# Designing a Two-Helix Binder for an IS110 Family Transposase

The target is an IS110 family transposase from Lachnospiraceae, or possibly one domain of it. Enzymes of this family move mobile DNA elements around genomes.

Target sequence: MIIVGIDVAKDKHDCFITNTDGEVLFKSFSFTNKLDGFDELYQKIESVMEDSSKVKVGLEATGHYSYNLLGYLLDKGLPTYVINPLHTNLYRKSL

The binder is a 65-residue miniprotein with two helices.

Starting binder sequence: SPLVRALTARGIELNGRTKSLSKQVVANRGSRSDKRLKRELGDSAAEFADVLDMLMPLQAEAAAQ

Folding the sequences together gives this model.
């Protein structure tokens, strides 16, 4: 099982790609929040995956900066989940 | 949902822990710690995968409400 963890930001995303056997498939890298960056990510994943059912992608994101990446990965058939820190919401709106 | 909040918090923790372990594995390749770090990375990645699997259907149910 290949695990892809992504920290979403405005202009660039940080990524790790490992498997559940403890092998680092690619050293940690960043890619741009544009199609060229998304293609770079997918080329790396494709080069090591057996098929898309053996990949899980976690996107840590709070807002709309993840929307294009999420759509791209789902369109490629990669199981992708958004982990939104606001769902843990320790922030209190006291107004 | 308390379950979604707990699993989301665990997912954030595992995303950070797995990233940190992946960097440590690279930094310590061929060292005496290599086997231990790879085992810890594999375990963290497996637990992360399990948390993602649990969250996916719960978010779909919440969105359909």
């Amino acid at each position: 099982m290949i695990i892809v963890g992504i920290d979403v930001a405005k202009d660039k995303h940080d990524c790790f790609i490992t498997n559940t056997d403890g092998e680092v498939l690619f050293k940690s890298f960043s890619f741009t929040n544009k199609l060229d960056g998304f293609d770079e990510l997918y080329q790396k994943i494709e080069s090591v995956m057996e098929d898309s059912s053996k990949v899980k992608v976690g996107l840590e994101a709070t807002g709309h900066y993840s929307y294009n990446l999420l759509g791209y990965l789902l369109d490629k058939g990669l199981p992708t989940y958004v982990i939104n820190p606001l769902h843990t919401n320790l922030y209190r709106k006291s107004l | 949902s308390p379950l979604v909040r707990a699993l989301t918090a665990r997912g954030i923790e595992l995303n950070g822990r797995t990233k940190s372990l992946s960097k440590q594995v690279v930094a310590n390749r061929g060292s005496r710690s290599d086997k231990r770090l790879k085992r810890e990375l594999g375990d963290s990645a497996a637990e992360f995968a399990d948390v993602l699997d649990m969250l996916m259907p719960l978010q779909a149910e919440a969105a359909a409400q």

Helix 1 runs beside the target's F16, D7 and E60. There the binder's K19 forms a salt bridge with D7, N15 hydrogen-bonds to D7 and E60, and I12 touches E60, I83 and P85. Helix 2 covers a more nonpolar stretch: the binder's F48 and L52 meet I3, F16, G58, Y81 and I83, while D53 pairs with the target's K56. At one end of this helix, K38 forms a salt bridge with E23, and L41 sits against T18 and G22.

All structures and outcomes here are computed, not measured, and no experiment has tested them. Each mutant is compared with the current lead, the best-ranked design so far.

## 1. Positions 41, 45 and 59

This mutant carries three changes on helix 2: L to I at position 41, A to V at position 45 and Q to M at position 59. It ranks lower than the starting design, which stays the current lead. V45 keeps the target's I3 and T20 and adds T18, but I41 loses T18 and keeps only G22. M59 trades Y81 for H87. Nearby, A46 and A49 lose their contacts with T20 and K56. Perhaps the bulkier V45 disturbs the helix's fit, though the three changes cannot be separated.

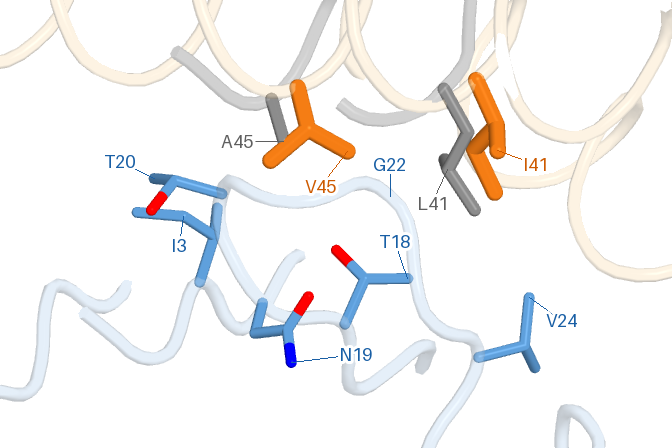
The changes A to V at 45 and L to I at 41, near target residues I3, T18, T20 and G22; old side chains are gray, new ones orange and the target's residues blue. In every panel, a dashed line is a polar contact in that particular model; only those that persist from model to model count as bonds in the text.

## 2. Positions 18, 42 and 55

Here T becomes V at position 18 on helix 1, while helix 2 takes G to Y at position 42 and L to I at position 55. The predicted effect is negative, and the lead is unchanged. V18 still touches the target's F16, and Y42 gains firm contact with T20 and D21. Around it, however, L41 loses T18 and A45 loses both I3 and T20. I55 gives up Y81. A large tyrosine where glycine had no side chain may be crowding its neighbors.

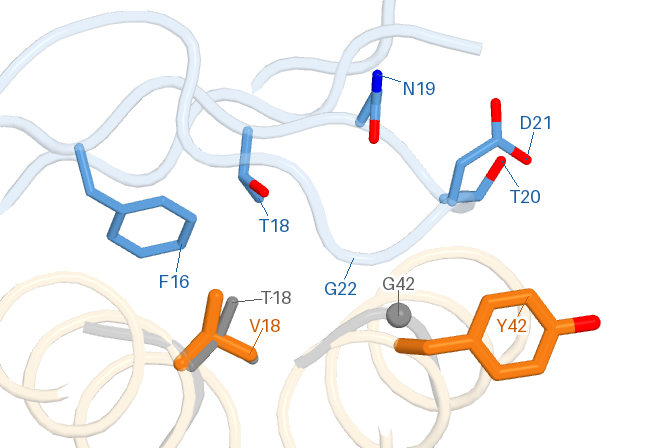
The changes G to Y at 42 and T to V at 18, near target residues F16, T18, T20 and D21.

## 3. Positions 5, 12 and 55

The changes are R to L at position 5 and I to A at position 12, both on helix 1, and L to A at position 55 on helix 2. This mutant scores level with the current lead and is not carried forward. L5 settles against the target's H87 and Y91, where R5 had only slight contact. In exchange, A12 keeps just a light touch on E60 and I83, and A55 loses Y81. Gains at one end may offset losses elsewhere.

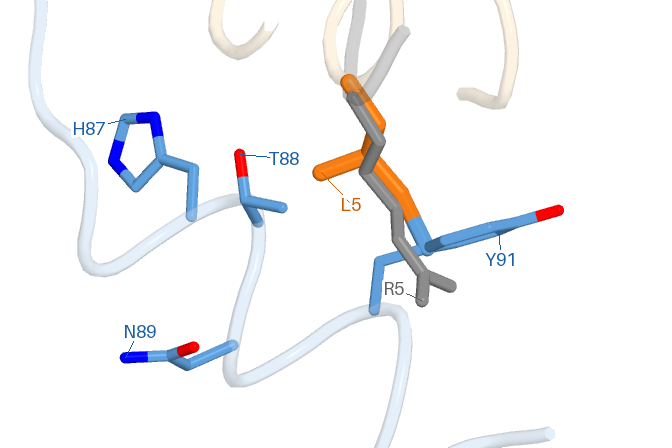
The change R to L at 5, near target residues H87, T88, N89 and Y91.

## 4. Positions 12, 15, 19 and 59

Four changes come together: I to T at position 12, N to F at position 15 and K to R at position 19 on helix 1, plus Q to R at position 59 on helix 2. The calculation favors this mutant, which becomes the current lead. F15 gives up N15's hydrogen bonds to D7 and E60 but now lies against G5, I6, D7, F16 and E60 of the target. R19 keeps the salt bridge with D7, R59 keeps contact with Y81, and T12 retains only P85. The large nonpolar ring at position 15 probably suits I6 and F16, but no mutant isolates its share.

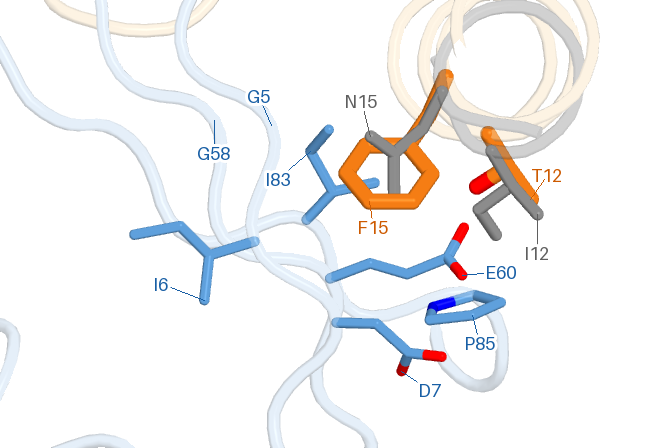
The changes N to F at 15 and I to T at 12, near target residues G5, I6, D7, E60 and P85.

## 5. Positions 42, 48 and 52

All three changes lie on helix 2: G to A at position 42, F to H at position 48 and L to K at position 52. The mutant scores far below the current lead, which stands. In the lead, F48 touches the target's I3 and I83, and L52 touches G58, Y81 and I83. The model finds no reliable placement for the mutant, so its new contacts cannot be read. A likely problem is that a charged lysine replaces a nonpolar side chain beside I83.

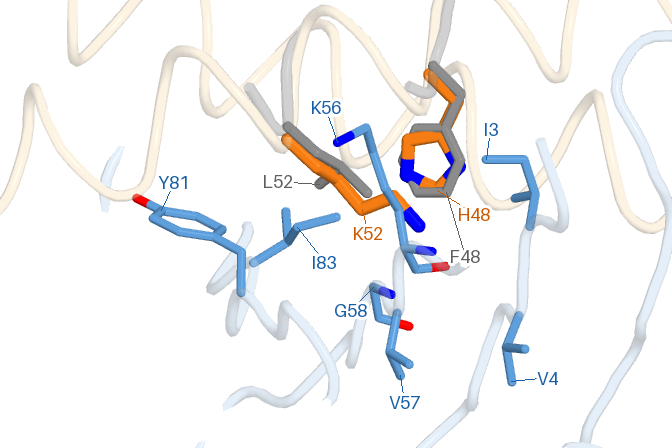
The changes L to K at 52 and F to H at 48, laid onto the earlier design's pose, near target residues I3, G58, Y81 and I83.

## 6. Positions 41, 53 and 59

Helix 2 changes again, with L to G at position 41, D to E at position 53 and R to Q at position 59. Predicted affinity is lower, so the lead remains. E53 preserves the salt bridge with the target's K56. Q59 leaves Y81 for Y91, hydrogen-bonding to it and to the backbone of V82. G41, by contrast, loses T18 and has only faint contact with G22. Losing leucine's nonpolar side chain there may outweigh the new hydrogen bonds.

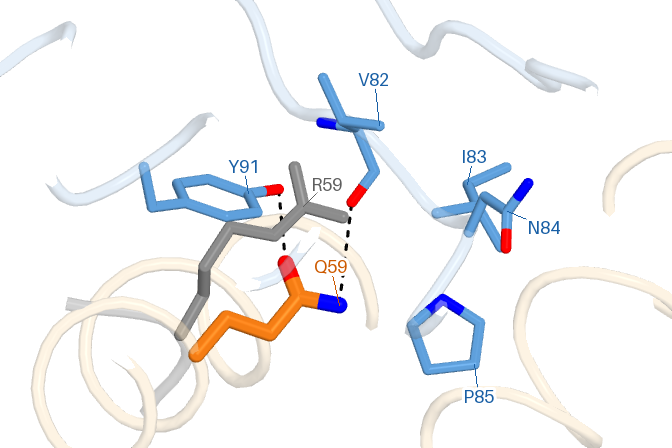
The change R to Q at 59, with the old binder laid onto the new pose, near target residues V82 and Y91.

## 7. Positions 29, 45 and 55

The mutant takes R to A at position 29 in the loop between the helices, then A to K at position 45 and L to Q at position 55 on helix 2. It is strongly disfavored by the calculation and is dropped. Previously R29 lightly met the target's V24, A45 sat on T20 and L55 on Y81. The predicted complex is too uncertain to show what replaces those contacts. One plausible cause is the long, charged lysine taking the place of a small alanine.

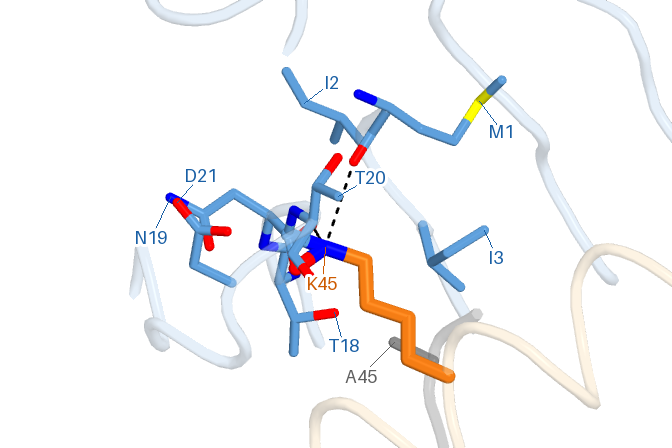
The change A to K at 45, near target residues I3, T18, T20 and D21.

## 8. Positions 42, 46 and 55

This time helix 2 receives G to E at position 42, A to L at position 46 and L to A at position 55. The result ranks lower, and the lead is kept. L46 still contacts the target's T20, and A55 still contacts Y81. E42 lands against D21, and K38 loses G22. Two negative charges side by side should repel, which may explain part of the drop.

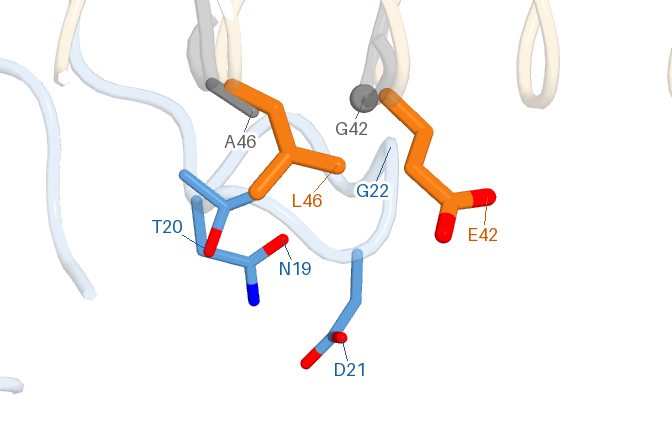
The changes G to E at 42 and A to L at 46, near target residues T20, D21 and G22.

## 9. Positions 15, 41, 42 and 56

The changes are F to G at position 15 on helix 1, with L to H at position 41, G to Q at position 42 and M to F at position 56 on helix 2. The predicted effect is strongly negative, and the lead does not move. H41 adds V24 and a hydrogen bond to the backbone of G22, and Q42 gains D21 and G22. F56 keeps Y81 but loses P79 and T80. G15 is left with a slight touch on F16, and K38 loses its salt bridge with E23. Removing the broad nonpolar surface of F15 is a probable contributor.

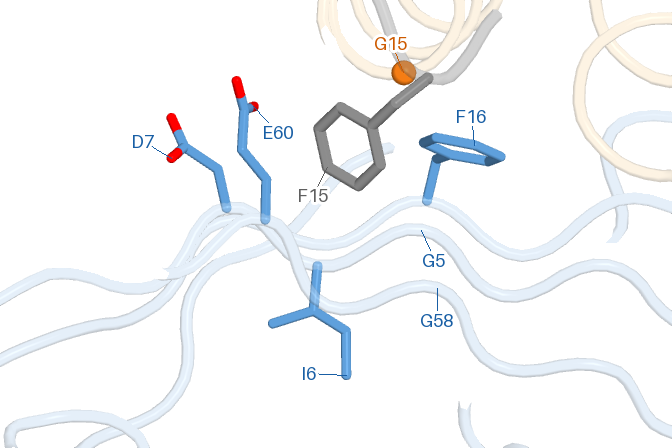
The change F to G at 15, near target residues G5, I6, D7, F16 and E60.

## 10. Positions 5, 42 and 59

Helix 1 takes R to I at position 5, and helix 2 takes G to D at position 42 and R to Q at position 59. This mutant falls far below the current lead in the ranking and is set aside. I5 makes firmer contact with the target's T88, and Q59 stays on Y81. D42 now meets T20 and D21, while A45 and A46 both lose T20. Placing an acid beside the acidic D21 may be part of the trouble.

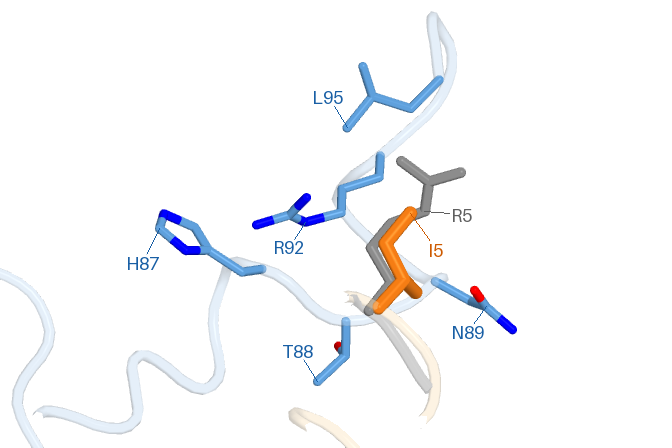
The change R to I at 5, near target residues H87, T88 and R92.

## 11. Positions 23, 42, 53 and 59

The four changes are K to L at position 23 on helix 1, and G to A at position 42, D to S at position 53 and R to E at position 59 on helix 2. The calculation sees essentially no difference, so the existing lead is retained. L23 meets the target's S28 as lightly as K23 did. A42 gains D21, and E59 stays on Y81. S53 replaces the salt bridge to K56 with a hydrogen bond, which may preserve enough of the polar pairing.

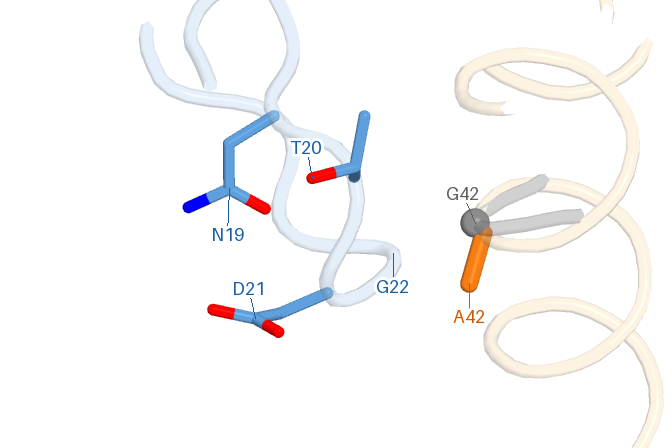
The change G to A at 42, near target residues T20, D21 and G22.

## 12. Positions 23, 38 and 53

Here K becomes R at position 23 on helix 1, while K to L at position 38 and D to N at position 53 alter helix 2. The mutant scores below the current lead and is not kept. R23 still only grazes the target's S28, and N53 holds K56 by a hydrogen bond. L38 loses the salt bridge with E23 and keeps slight contact with D21 and G22. Swapping a positive side chain for a nonpolar one beside an acid is a reasonable suspect.

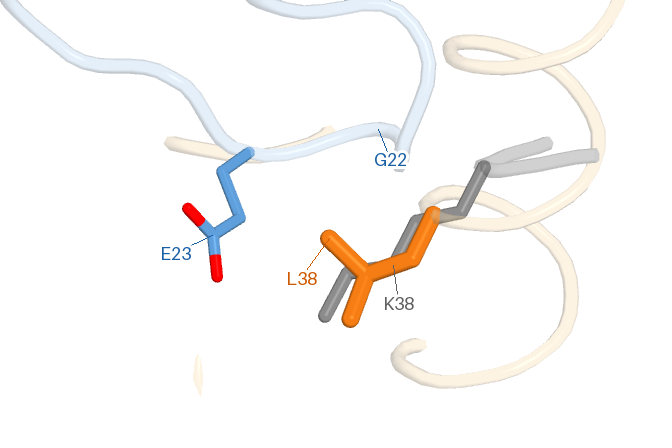
The change K to L at 38, near target residues G22 and E23.

## 13. Positions 29, 45, 48 and 59

This mutant combines R to A at position 29 in the loop with A to S at position 45, F to Y at position 48 and R to Q at position 59 on helix 2. Predicted affinity is lower, and the lead holds. Yet S45 keeps the target's T20 and adds a hydrogen bond to T18, Y48 keeps I3 and I83, and Q59 keeps Y81 while hydrogen-bonding to the backbone of T80 and V82. Only A29 loses contact, a light one with V24. The contacts do not explain the drop.

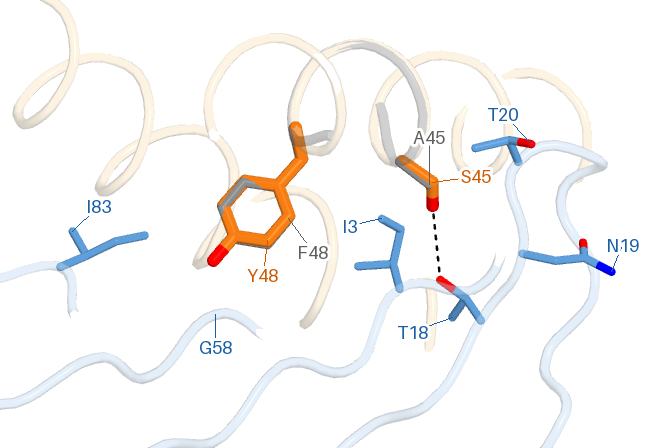
The changes A to S at 45 and F to Y at 48, near target residues I3, T18, T20 and I83.

## 14. Positions 15, 41, 46 and 53

The changes are F to Y at position 15 on helix 1, then L to F at position 41, A to M at position 46 and D to S at position 53 on helix 2. The mutant ranks far lower, leaving the lead in place. F15 had spanned G5, I6, D7, F16 and E60 of the target, with L41 on T18 and G22 and A46 on T20. No trustworthy pose emerges for the mutant, so the fate of these contacts is unknown. Three of the four changes add size, and the interface may not have room for them.

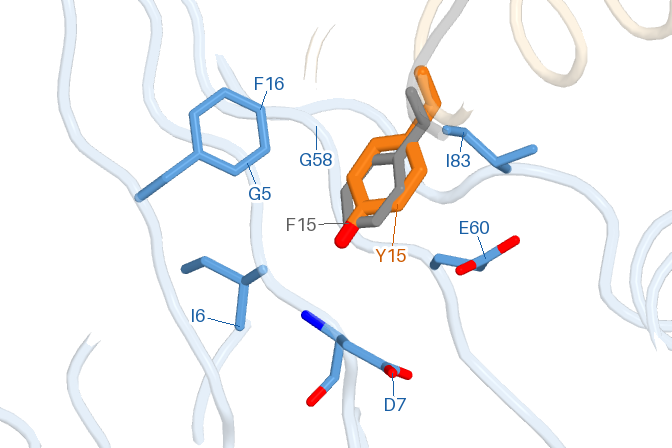
The change F to Y at 15, near target residues G5, I6, D7, F16 and E60.

## 15. Positions 11, 18 and 22

Three changes fall on helix 1: G to L at position 11, T to I at position 18 and S to M at position 22. They are disfavored by the calculation, and the lead carries on. Locally the contacts grow: L11 reaches the target's I83, I18 stays on F16, and M22 touches F16, T18 and V24. Elsewhere T12 loses P85, and K38 loses both G22 and its salt bridge with E23. The added bulk may shift the binder away from those contacts.

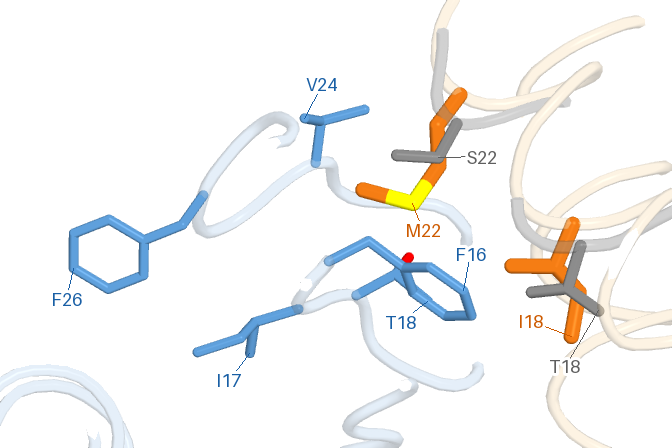
The changes S to M at 22 and T to I at 18, near target residues F16, T18 and V24.

## 16. Positions 13, 46 and 57

This mutant has E to I at position 13 on helix 1, plus A to S at position 46 and P to E at position 57 on helix 2. It ranks higher and becomes the current lead. S46 remains on the target's T20, while positions 13 and 57 have no steady target contact before or after. L52 even loses Y81, though it keeps G58 and I83. The contacts do not explain the gain, and the three changes cannot be told apart.

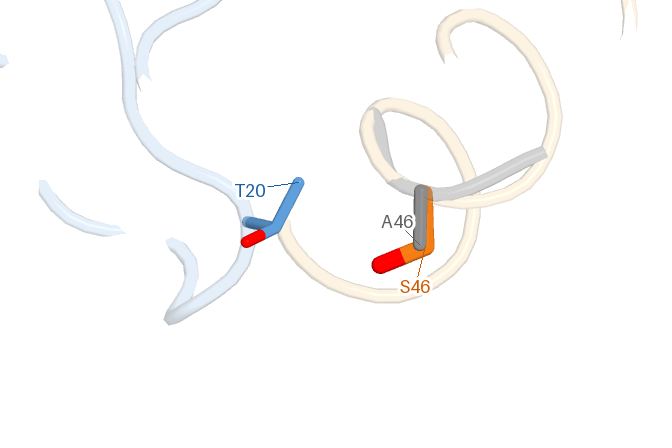
The change A to S at 46, near target residue T20.

## 17. Positions 11, 12 and 19

Helix 1 takes G to A at position 11, T to I at position 12 and R to K at position 19. The mutant scores about even with the current lead, so nothing is carried forward. A11 and I12 both gain firmer contact with the target's I83, and I12 also meets P85. K19 keeps the salt bridge with D7 and the contact with F16, as expected when positive charge is conserved. On helix 2, M56 loses T80.

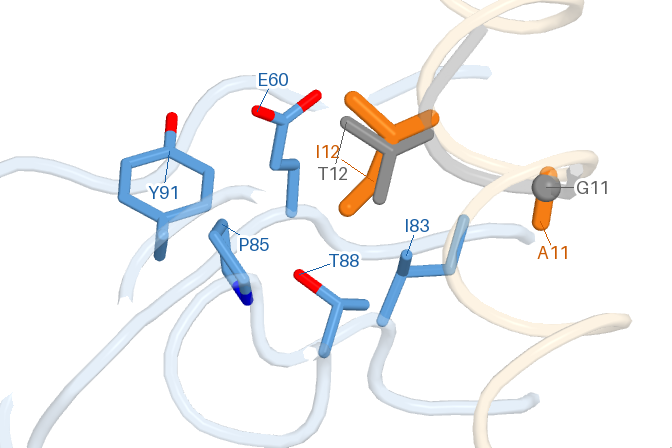
The changes T to I at 12 and G to A at 11, near target residues E60, I83 and P85.

## 18. Positions 19, 23 and 52

The last mutant pairs R to E at position 19 and K to I at position 23 on helix 1 with L to A at position 52 on helix 2. The predicted effect is strongly negative, and the lead is unchanged. E19 still touches the target's F16 but loses the salt bridge with D7. A52 contacts Y81 but gives up G58 and I83, and I23 still only brushes S28. Reversing the charge opposite D7 probably hurts, though the smaller side chain at position 52 may also contribute.

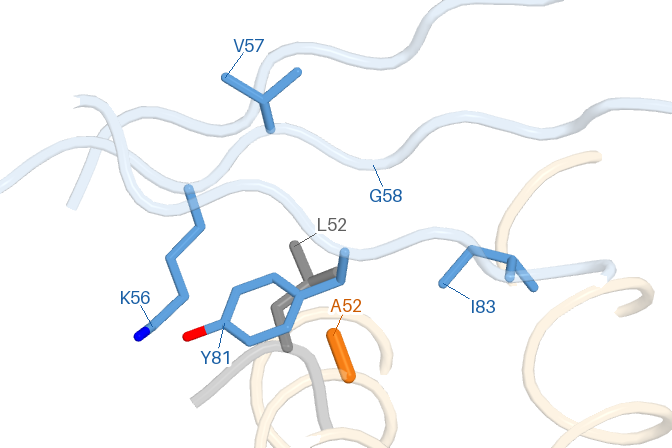
The change L to A at 52, near target residues G58, Y81 and I83.

## The final design

The overall best is the mutant from section 16, predicted to rank far above the starting design. It differs from the start by I to T at 12, E to I at 13, N to F at 15, K to R at 19, A to S at 46, P to E at 57 and Q to R at 59.

Final binder sequence: SPLVRALTARGTILFGRTRSLSKQVVANRGSRSDKRLKRELGDSASEFADVLDMLMELRAEAAAQ

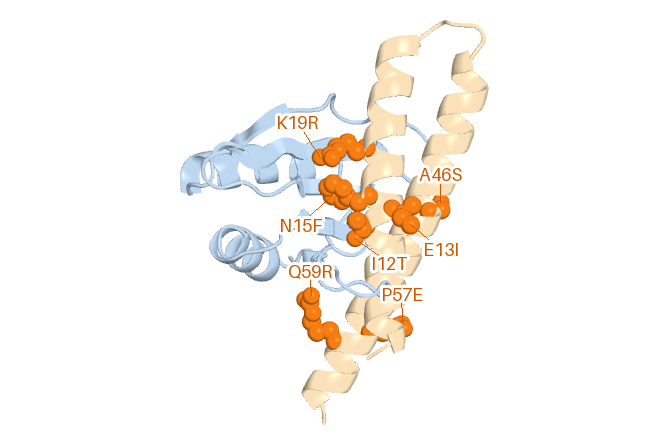
The whole final complex, with the target in pale blue, the binder in pale orange and the side chains that differ from the start as orange spheres.

## What this target wants from a binder

The predictions favor a large nonpolar aromatic at binder position 15, against the target's G5, I6 and F16. Phenylalanine arrived with a gain, and the mutants replacing it with glycine or tyrosine fell far behind, always alongside other changes. Position 19 favors a positive charge facing D7: lysine and arginine both serve, while glutamate appears only in a heavily disfavored mutant.

On helix 2, the predictions favor keeping nonpolar leucine at 41 and 52 and phenylalanine at 48, because every mutant that altered them ranked lower. Position 38 favors a positive side chain facing E23. Position 45 seems best left as alanine, while 46 accepts serine but gains nothing visible from larger leucine or methionine. At position 53, a salt bridge to K56 looks useful but not essential, since serine appears in one mutant that held level.

Position 42 is best kept small. Acids there sit beside D21, and larger side chains appear only in lower-ranked mutants; alanine's record is mixed. Positions 12 and 59 look more tolerant. Above all, the predictions advise against putting charge in the nonpolar patch around I83, negative charge near D7 or D21, and extra bulk where the helices already fit closely. Because the changes were tested in groups, these remain leanings, not rules.